# Reading an arginine-rich helical surface, one swap at a time

Some protein surfaces offer a binder an obvious pocket. This one offers a run of helices studded with positive charge. Arginines dominate, a few acids sit among them, and small greasy patches lie in between. A binder has to decide, position by position, whether to answer with charge, grease or a modest polar group, and a choice that suits one spot may be wrong a few atoms away.

The target is a DUF4238 domain-containing protein from Paracoccus, and the binder is a nanobody, a single antibody domain that usually grips its target with three loops: CDR1, CDR2 and CDR3. Every structure and every gain or loss described here is a computer's estimate, not a laboratory measurement, and whether any of these designs really binds is unknown.

Target sequence: MANRSHYLPRASVISKLSVMDQALILDAHRRRLEEEAGRYVLKTCVGRREVLRSVRDRMRRLTKTANELGFWLDSEKEAT

Starting nanobody: EVQLVESGGGLVQAGGSLRLSCVASGIDIQYDNMAWYRQPPGNERDWVATIIFSIIRYADSVKGRFTVSRDNAKNTLYLQMNSLEPEDTATYYCWDLIEDIWGQGTLVTVSS

In silico complex, binder last:
């Protein structure tokens, strides 16, 4: 697969690292996805929706991987 | 089918507060890119605020007075509007940037 959605290693690979290194890898990928999406907040351009859809899909997968490892990446954005 | 339904609009005195809600169905808002727009009477829709994951951006005219939040369990986006001014009078819409879907709108009238 040549698409960018598979940059993050699988949970089984990440779990072999120290807890600190696991958190650093997950946070780095989260920040990159947020930065990528943030470039399109006010932009109207060709392909904007495709990029945002791709980022949505990758963030969903990242969140699943983080949850499998026992982390919560976006708890501050959830309101009860 | 994706639907967005705004509510919480009404008549309020200048300096007052209102909280608008946008209930979503057919999507999961925690992963989507959502925005608030408003349309003053007889004018075009103006951008108010956008939320993308942990990134929130506000139009300069509302910064410090309006706050966006969401409740993922209720699949609901909120707009808390404080220190309201007559120029805030408009129909407020939520928008899903990815699906390109708008709600029906909710009218906010701010009297002096």
């Amino acid at each position: 697969m040549a698409n960018r959605s598979h940059y993050l290693p699988r949970a089984s690979v990440i779990s072999k690292l120290s807890v600190m290194d696991q958190a650093l890898i997950l946070d780095a990928h989260r920040r990159r996805l947020e930065e990528e999406a943030g470039r399109y907040v006010l932009k109207t351009c060709v392909g904007r929706r495709e990029v945002l859809r791709s980022v949505r899909d990758r963030m969903r997968r990242l969140t699943k991987t983080a949850n499998e490892l026992g982390f919560w990446l976006d708890s501050e954005k959830e309101a009860t | 089918e994706v639907q967005l339904v705004e509510s919480g609009g009404g008549l309020v005195q200048a300096g007052g507060s209102l909280r608008l809600s946008c209930v979503a169905s057919g999507i999961d808002i925690q992963y989507d890119n959502m925005a608030w727009y408003r349309q003053p009477p007889g004018n075009e829709r103006d951008w108010v605020a956008t939320i993308i994951f942990s990134i929130i951006r506000y139009a300069d005219s509302v910064k410090g007075r309006f706050t966006v939040s969401r409740d993922n369990a209720k699949n609901t986006l909120y707009l808390q509007m404080n220190s309201l001014e007559p120029e805030d009078t408009a129909t407020y819409y939520c928008w899903d940037l990815i699906e390109d879907i708008w709600g029906q709108g909710t009218l906010v009238t701010v009297s002096s």

Numbers run straight along each chain as shown, not by an antibody scheme. On the target, the site includes the positive residues R30, R48, R49, R53, R56, R60 and K77, the acids E34 and E76, and greasy residues such as V41, L52, V55 and M59.

Each step tries one or more swaps on the current lead, which changes only when a step improves on it. The starting nanobody has no reliable predicted placement on the target, so for now its contacts can't be stated, and reasons rest on the character of the side chains alone.

## A first pass over the three loops

Step 1 is F53->W, in CDR2. It trades one aromatic side chain for a larger one, at a position whose contacts are still unknown. The swap is computed to be unfavorable, and the lead stays as it was. The new placement is no clearer than the old. Perhaps the bigger ring system is harder to accommodate.

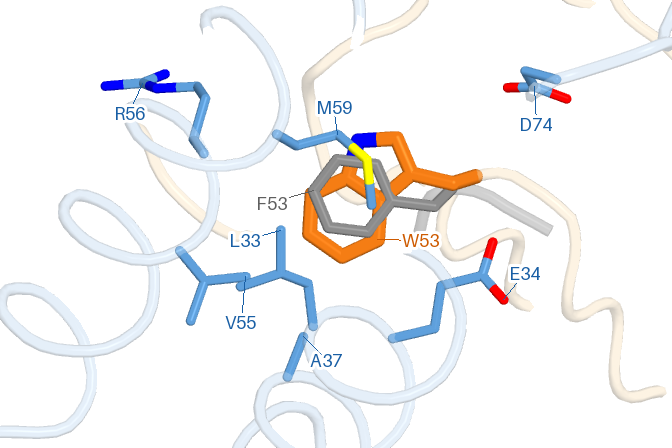
Close-up of F53->W, with the old side chain in gray, the new one in orange and target residues including E34, A37, V55 and M59 in blue. The close-ups each come from a single predicted structure, whose polar contacts are dashed; only those that persist from model to model count as bonds in the text.

Step 2 pairs Y31->S in CDR1 with R57->S in CDR2. An aromatic ring and a positive charge both give way to a small hydroxyl side chain, again without a dependable view of what either residue touched. The pair is expected to hurt binding, so the start remains the lead. The model still can't place the binder with confidence, and the two effects can't be separated. Losing the ring at 31 is one plausible cost.

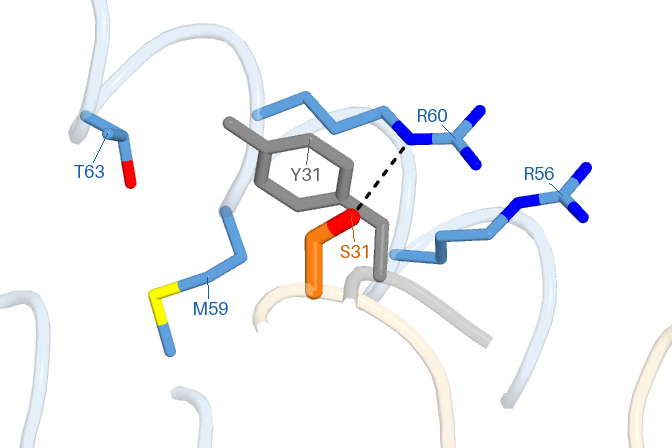
Close-up of Y31->S, with target residues R56, M59, R60 and T63.

Step 3 moves to CDR3 with L97->Y, which replaces a purely greasy side chain with an aromatic one that carries a hydroxyl. What L97 touches is unresolved. Computed binding hardly moves, and the swap isn't carried forward. The contacts remain unresolved too, though both side chains can make greasy contacts, which may be why little changes.

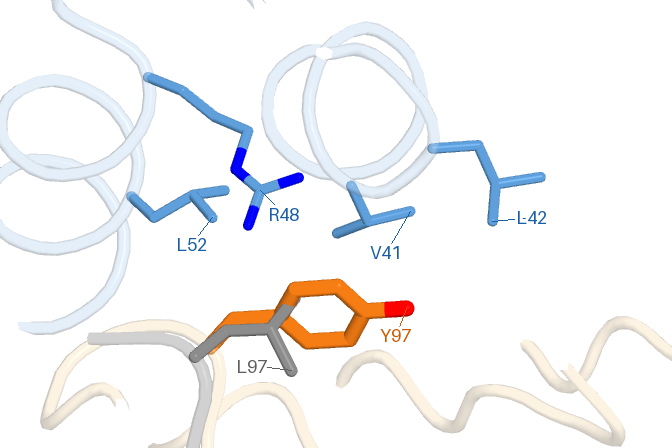
Close-up of L97->Y, with target residues V41, L42, R48 and L52.

Step 4 combines D32->Y in CDR1 with E99->I in CDR3. Both old residues are acids, and neither has a known partner at this stage. Together the swaps are predicted to destabilize the complex, and the lead is unchanged. No trustworthy placement emerges, but taking two negative charges away from a binder that faces so many arginines is a likely handicap.

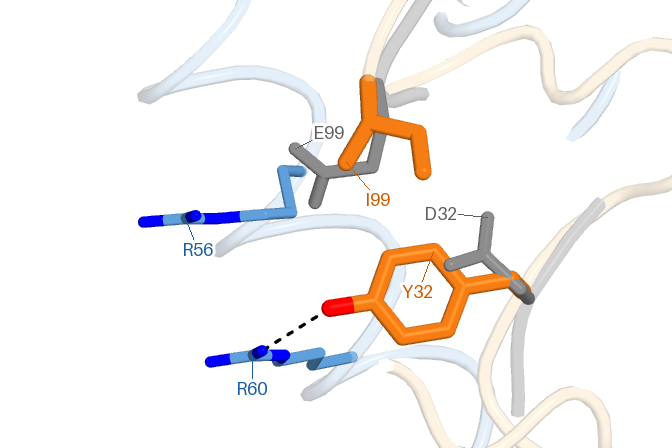
Close-up of D32->Y and E99->I, with the old binder laid onto the new pose and target residues R56 and R60.

## The tip of CDR2

Step 5 is S54->G, which strips a CDR2 residue of its side chain. Whether S54 holds on to anything is not yet clear. The predicted effect is negative, and the start stays in front. With the placement still uncertain, the simplest reading is that the lost hydroxyl was useful.

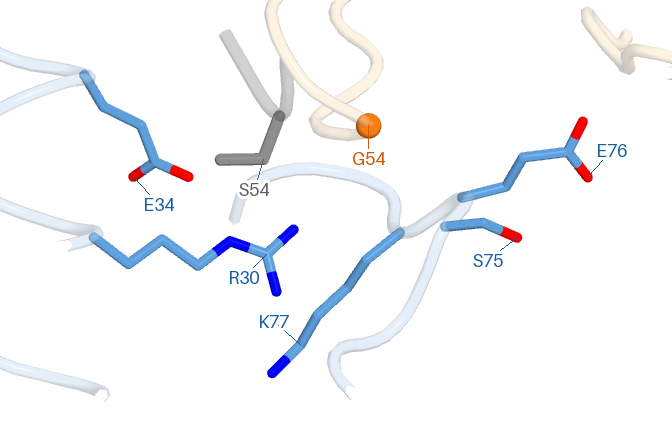
Close-up of S54->G, with target residues R30, E34, S75, E76 and K77.

Step 6 stays at the same residue with S54->D, which adds a negative charge where there was a small neutral group. The old contacts are as unclear as before. Computed binding goes down, and the swap is dropped. The new contacts can't be read either, but an acid here could be repelled if the loop lies near one of the target's own acids.

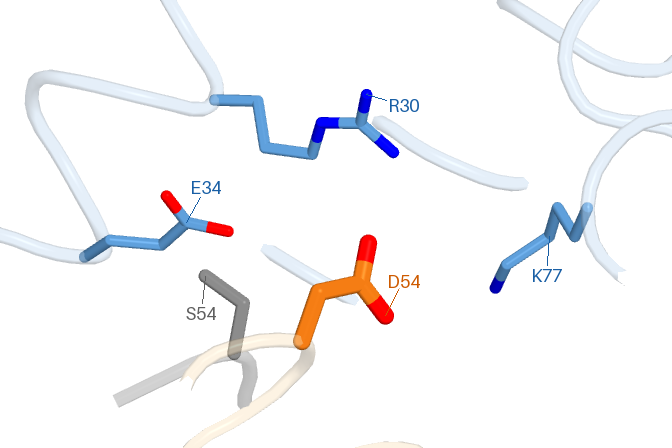
Close-up of S54->D, with target residues R30, E34 and K77.

Step 7 brings in Q30->R from CDR1 alongside S54->Y. One swap adds a positive charge and the other a large aromatic side chain, both at positions with unresolved contacts. The combination is computed to be unfavorable, so nothing is carried forward. The placement stays doubtful. Tyrosine is far bulkier than serine, and that may be too much for position 54, though the pair doesn't isolate it.

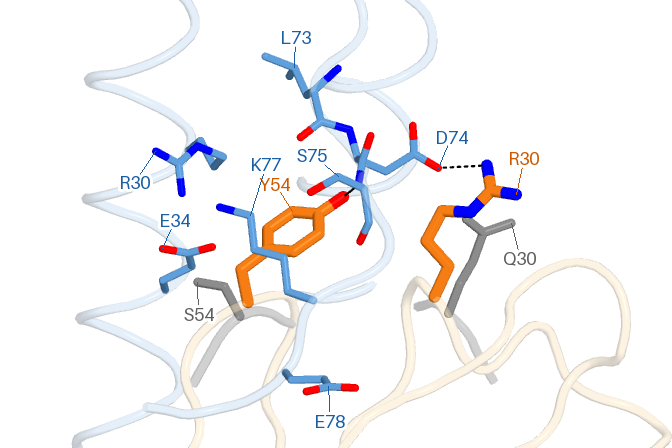
Close-up of S54->Y and Q30->R, with target residues including R30, E34, D74 and K77.

Step 8 changes three residues at once: F53->D and I55->R in CDR2, and W95->F at the start of CDR3. Two greasy side chains become charged, and a large aromatic one becomes smaller. None of the three has a dependable contact to report. The trio is expected to hurt, and the lead holds. The new contacts are unknown as well, but charge is costly wherever a side chain has to be buried, which may apply at 53, at 55 or at both.

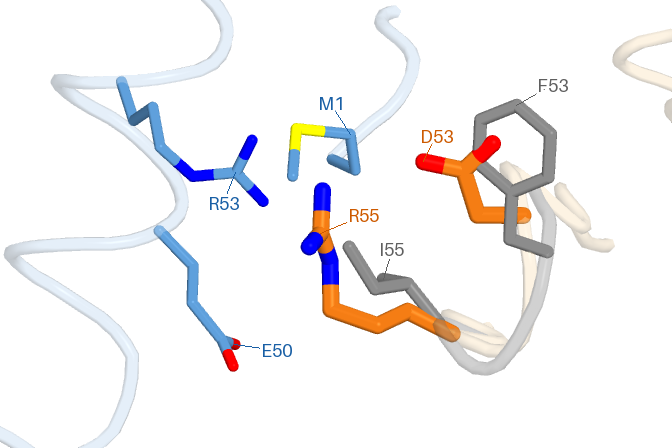
Close-up of F53->D and I55->R, with the old binder laid onto the new pose and target residues M1, E50 and R53.

Step 9 joins F53->Y to S54->W. The first adds a hydroxyl to an aromatic ring, and the second puts a very large side chain in place of a very small one. The old contacts are still unresolved. The predicted effect is negative, and the start is still the lead. No clear placement appears, and the bulk at 54 is again a reasonable suspect, not a proven one.

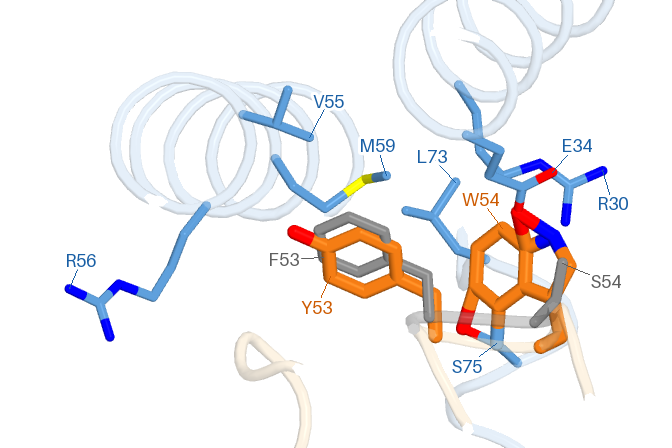
Close-up of S54->W and F53->Y, with target residues including R30, E34, V55 and M59.

Step 10 is I56->T, also in CDR2. A greasy side chain becomes a smaller one with a hydroxyl, at a position whose role is unknown so far. This swap is predicted to stabilize the complex, and it becomes the current lead. The binder now has a placement that can be read, yet T56 itself makes no lasting contact with the target. The contacts therefore don't explain the gain. A polar residue may simply be more at ease than isoleucine away from the interface.

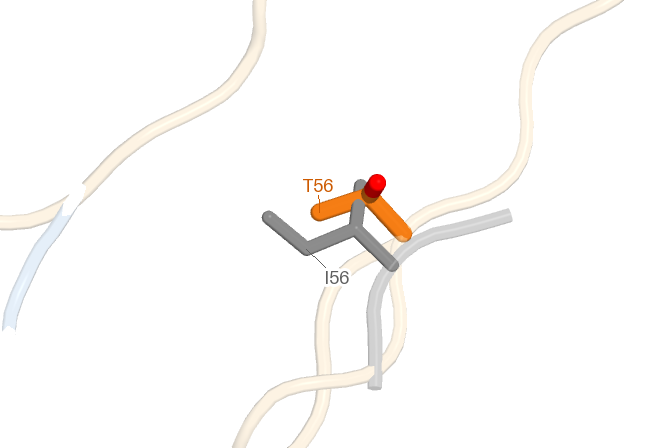
Close-up of I56->T, where no target residue is close enough to be drawn.

## CDR1 and CDR3 over the arginine helix

With a readable placement, old contacts can be named. Step 11 pairs Y31->F in CDR1 with I98->S in CDR3. In the lead, Y31 lies against target residues R56, M59, R60 and T63. I98 nestles against the target's L52, R53 and R56, while its backbone hydrogen-bonds to R49 and R53. The pair is computed to be strongly unfavorable, and the lead is kept. The confident placement disappears, so no new contacts can be given. Small, polar serine is a poor stand-in for isoleucine's greasy contact, which is one likely cause.

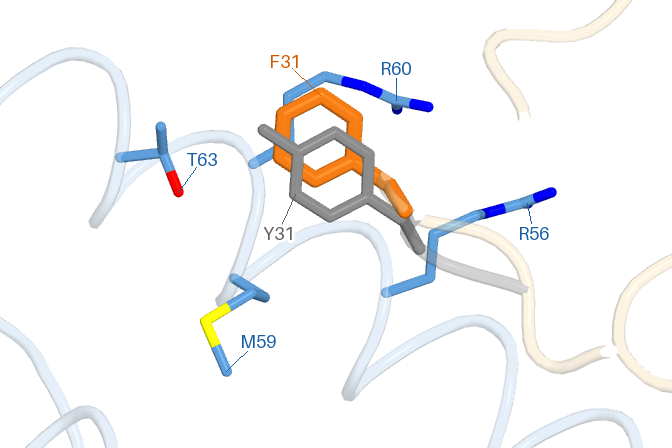
Close-up of Y31->F, with target residues R56, M59, R60 and T63.

Step 12 makes three swaps, one per loop: D32->Y, F53->D and L97->Y. D32 forms a salt bridge with target R56. F53 sits among the target's E34, A37, V55 and M59. L97 touches R48 and L52, and its backbone hydrogen-bonds to R49. Computed binding falls steeply, and the lead stands. The placement is lost again. The trio gives up a negative charge beside an arginine and puts another near the target's E34, a plausible double penalty, but the share of each swap is unknown.

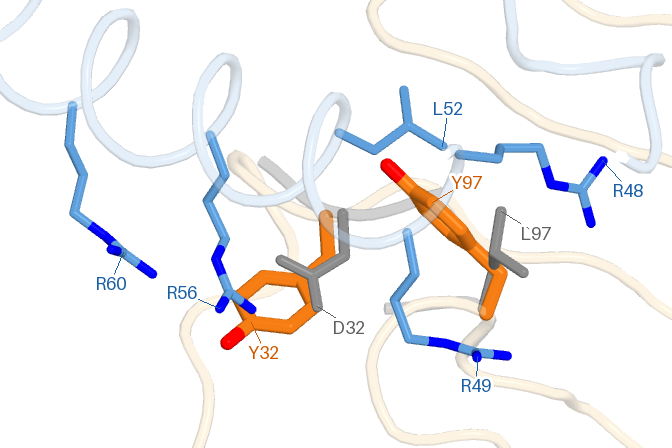
Close-up of L97->Y and D32->Y, with the variant laid onto the earlier design's pose and target residues R48, R49, L52, R56 and R60.

Step 13 makes two gentler changes in CDR1: Y31->F, which removes a hydroxyl but keeps the ring, and D32->E, which keeps the charge on a longer side chain. The old residues have the contacts already described, Y31 with R56, M59, R60 and T63, and D32 with R56. Together they are expected to help, and both are carried forward. F31 keeps all four of the tyrosine's neighbors. E32 keeps the salt bridge and also lies against R56, while L97 loses its contact with R48. The extra reach of glutamate may matter, though the pair doesn't show which swap helps.

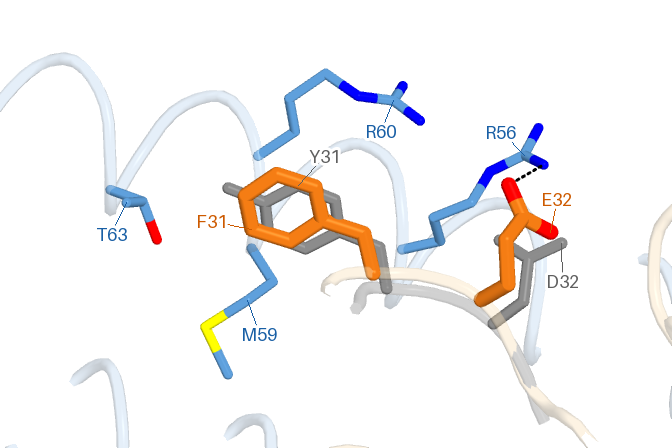
Close-up of Y31->F and D32->E, with target residues R56, M59, R60 and T63.

## Back across all three loops

Step 14 combines Q30->R, S54->T and I98->S. Q30 has no lasting contact with the target. S54 hydrogen-bonds to target E34, and I98 has its greasy contacts with L52, R53 and R56 plus a backbone hydrogen bond to R53. The trio is predicted to destabilize the complex severely, and the lead doesn't change. R30 still finds no steady partner, and T54 keeps the bond to E34 and adds one from its backbone. S98 holds on only to R53. Elsewhere, F31 loses R56, F53 loses A37 and R57 loses L42. The weakened greasy contact at 98 fits the loss best, without proving the cause.

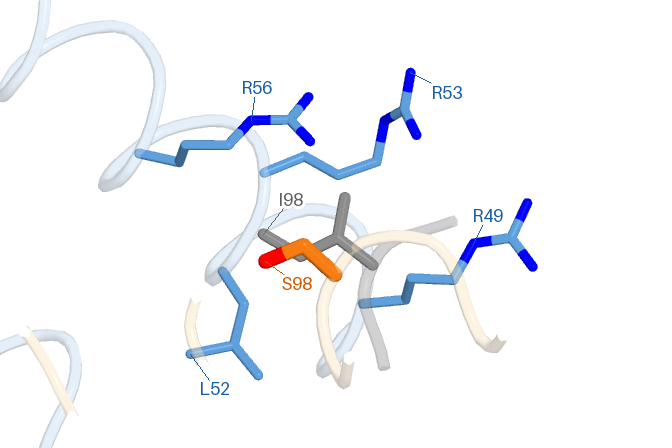
Close-up of I98->S, with target residues R49, L52, R53 and R56.

Step 15 also touches each loop, with N33->L, S54->T and D100->E. N33 only grazes target L52, S54 hydrogen-bonds to E34, and D100 lies against R49 and forms a salt bridge with it. The predicted effect is positive, and all three swaps join the lead. L33 now rests firmly on L52. T54 keeps its bond to E34, adds a backbone one and touches R30. E100 forms salt bridges with both R48 and R49. There are small trades elsewhere: I52 exchanges A37 for E34, L97 gains V41, F31 loses R56 and W47 loses L42. Grease meeting grease and acid meeting arginine both make sense here, but the gain belongs to the trio.

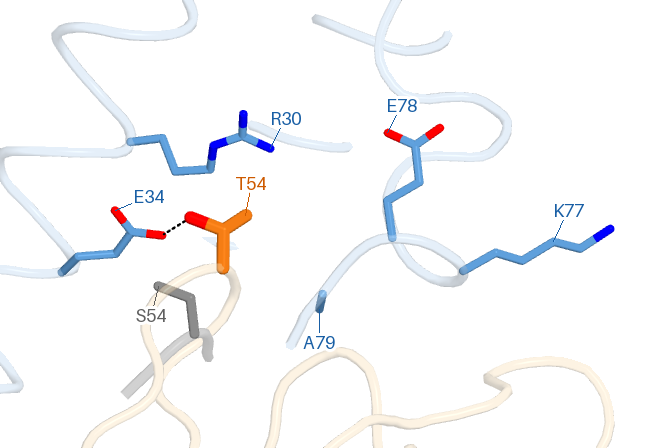
Close-up of S54->T, with target residues R30, E34, K77, E78 and A79.

Step 16 tests I55->E with I98->S. I55 rests on target E34. I98 touches L52, R53 and R56, and its backbone hydrogen-bonds to R49. This pair is computed to be highly unfavorable, so neither swap is kept. E55 places a negative charge close to E34, which is also negative. S98 stays near L52 and R53 and gains a hydrogen bond to R56, but its backbone bond to R49 is gone. R57 picks up G38 and L97 picks up L52, while L33 loses L52 and N72 loses E76. Repulsion between the two acids is a likely contributor.

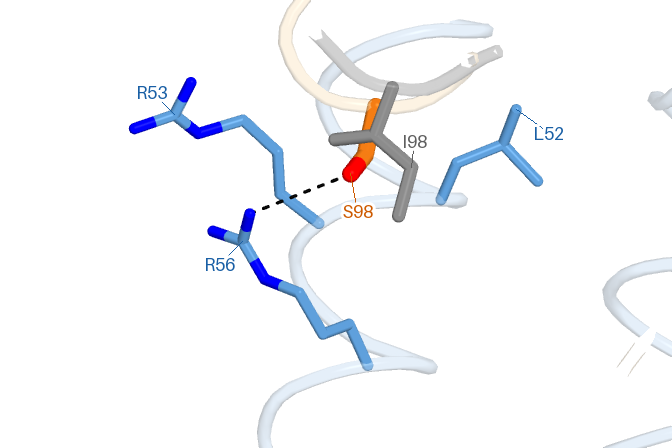
Close-up of I98->S, with target residues L52, R53 and R56.

The best design overall is the lead from step 15, which carries I56->T, Y31->F, D32->E, N33->L, S54->T and D100->E. It is predicted to be far better than the start, with moderate confidence in its interface.

Final nanobody: EVQLVESGGGLVQAGGSLRLSCVASGIDIQFELMAWYRQPPGNERDWVATIIFTITRYADSVKGRFTVSRDNAKNTLYLQMNSLEPEDTATYYCWDLIEEIWGQGTLVTVSS

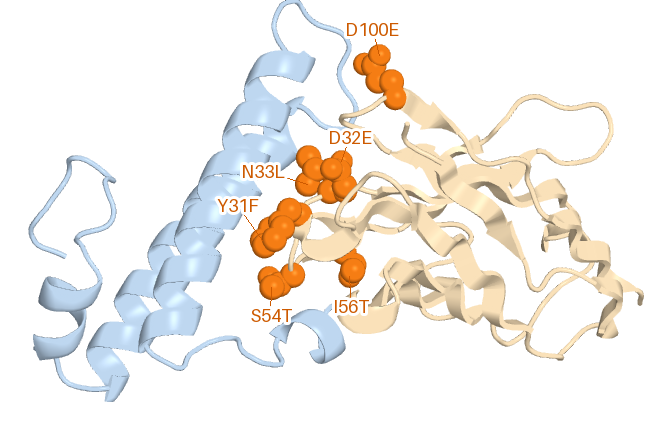
The whole final complex, with the target in pale blue, the binder in pale orange and the side chains that differ from the start as orange spheres.

## What this target wants from a binder

The predictions favor acids opposite the arginines. In the final model, binder E32 and E99 pair with target R56, and E100 pairs with R48 and R49. Both steps that removed the acid at 32 lost ground, though always with other swaps. Longer glutamates at 32 and 100 arrived in winning combinations.

They also favor grease in a few well-defined places. Position 98 seems to want a side chain like isoleucine, against L52, R53 and R56: serine appears in three steps, each a large predicted loss, but never alone. Leucine at 33 suits L52. Position 31 appears to want an aromatic ring, and phenylalanine serves without the hydroxyl. At 53, phenylalanine is the safest choice, since tryptophan alone is unfavorable and tyrosine and aspartate appear only in losing combinations. Position 97 is more tolerant: tyrosine alone changed little in the starting design.

Around target E34, the advice reverses. Position 54 favors a small side chain with a hydroxyl: glycine and aspartate each lose alone, the bulky aromatics lose in company, and threonine keeps the bond to E34 in both steps that include it, one losing and one winning. Position 55 is best left greasy, since both charged versions sit in losing combinations.

The edges play a supporting part, with I51 and R70 touching A79 and N72 touching E76. Away from the contacts, I56->T is a reminder that a swap can be predicted to help without touching the target at all. What to avoid, then, is acid beside E34, bulk at 54, and small polar replacements where the binder's greasy side chains meet the helices.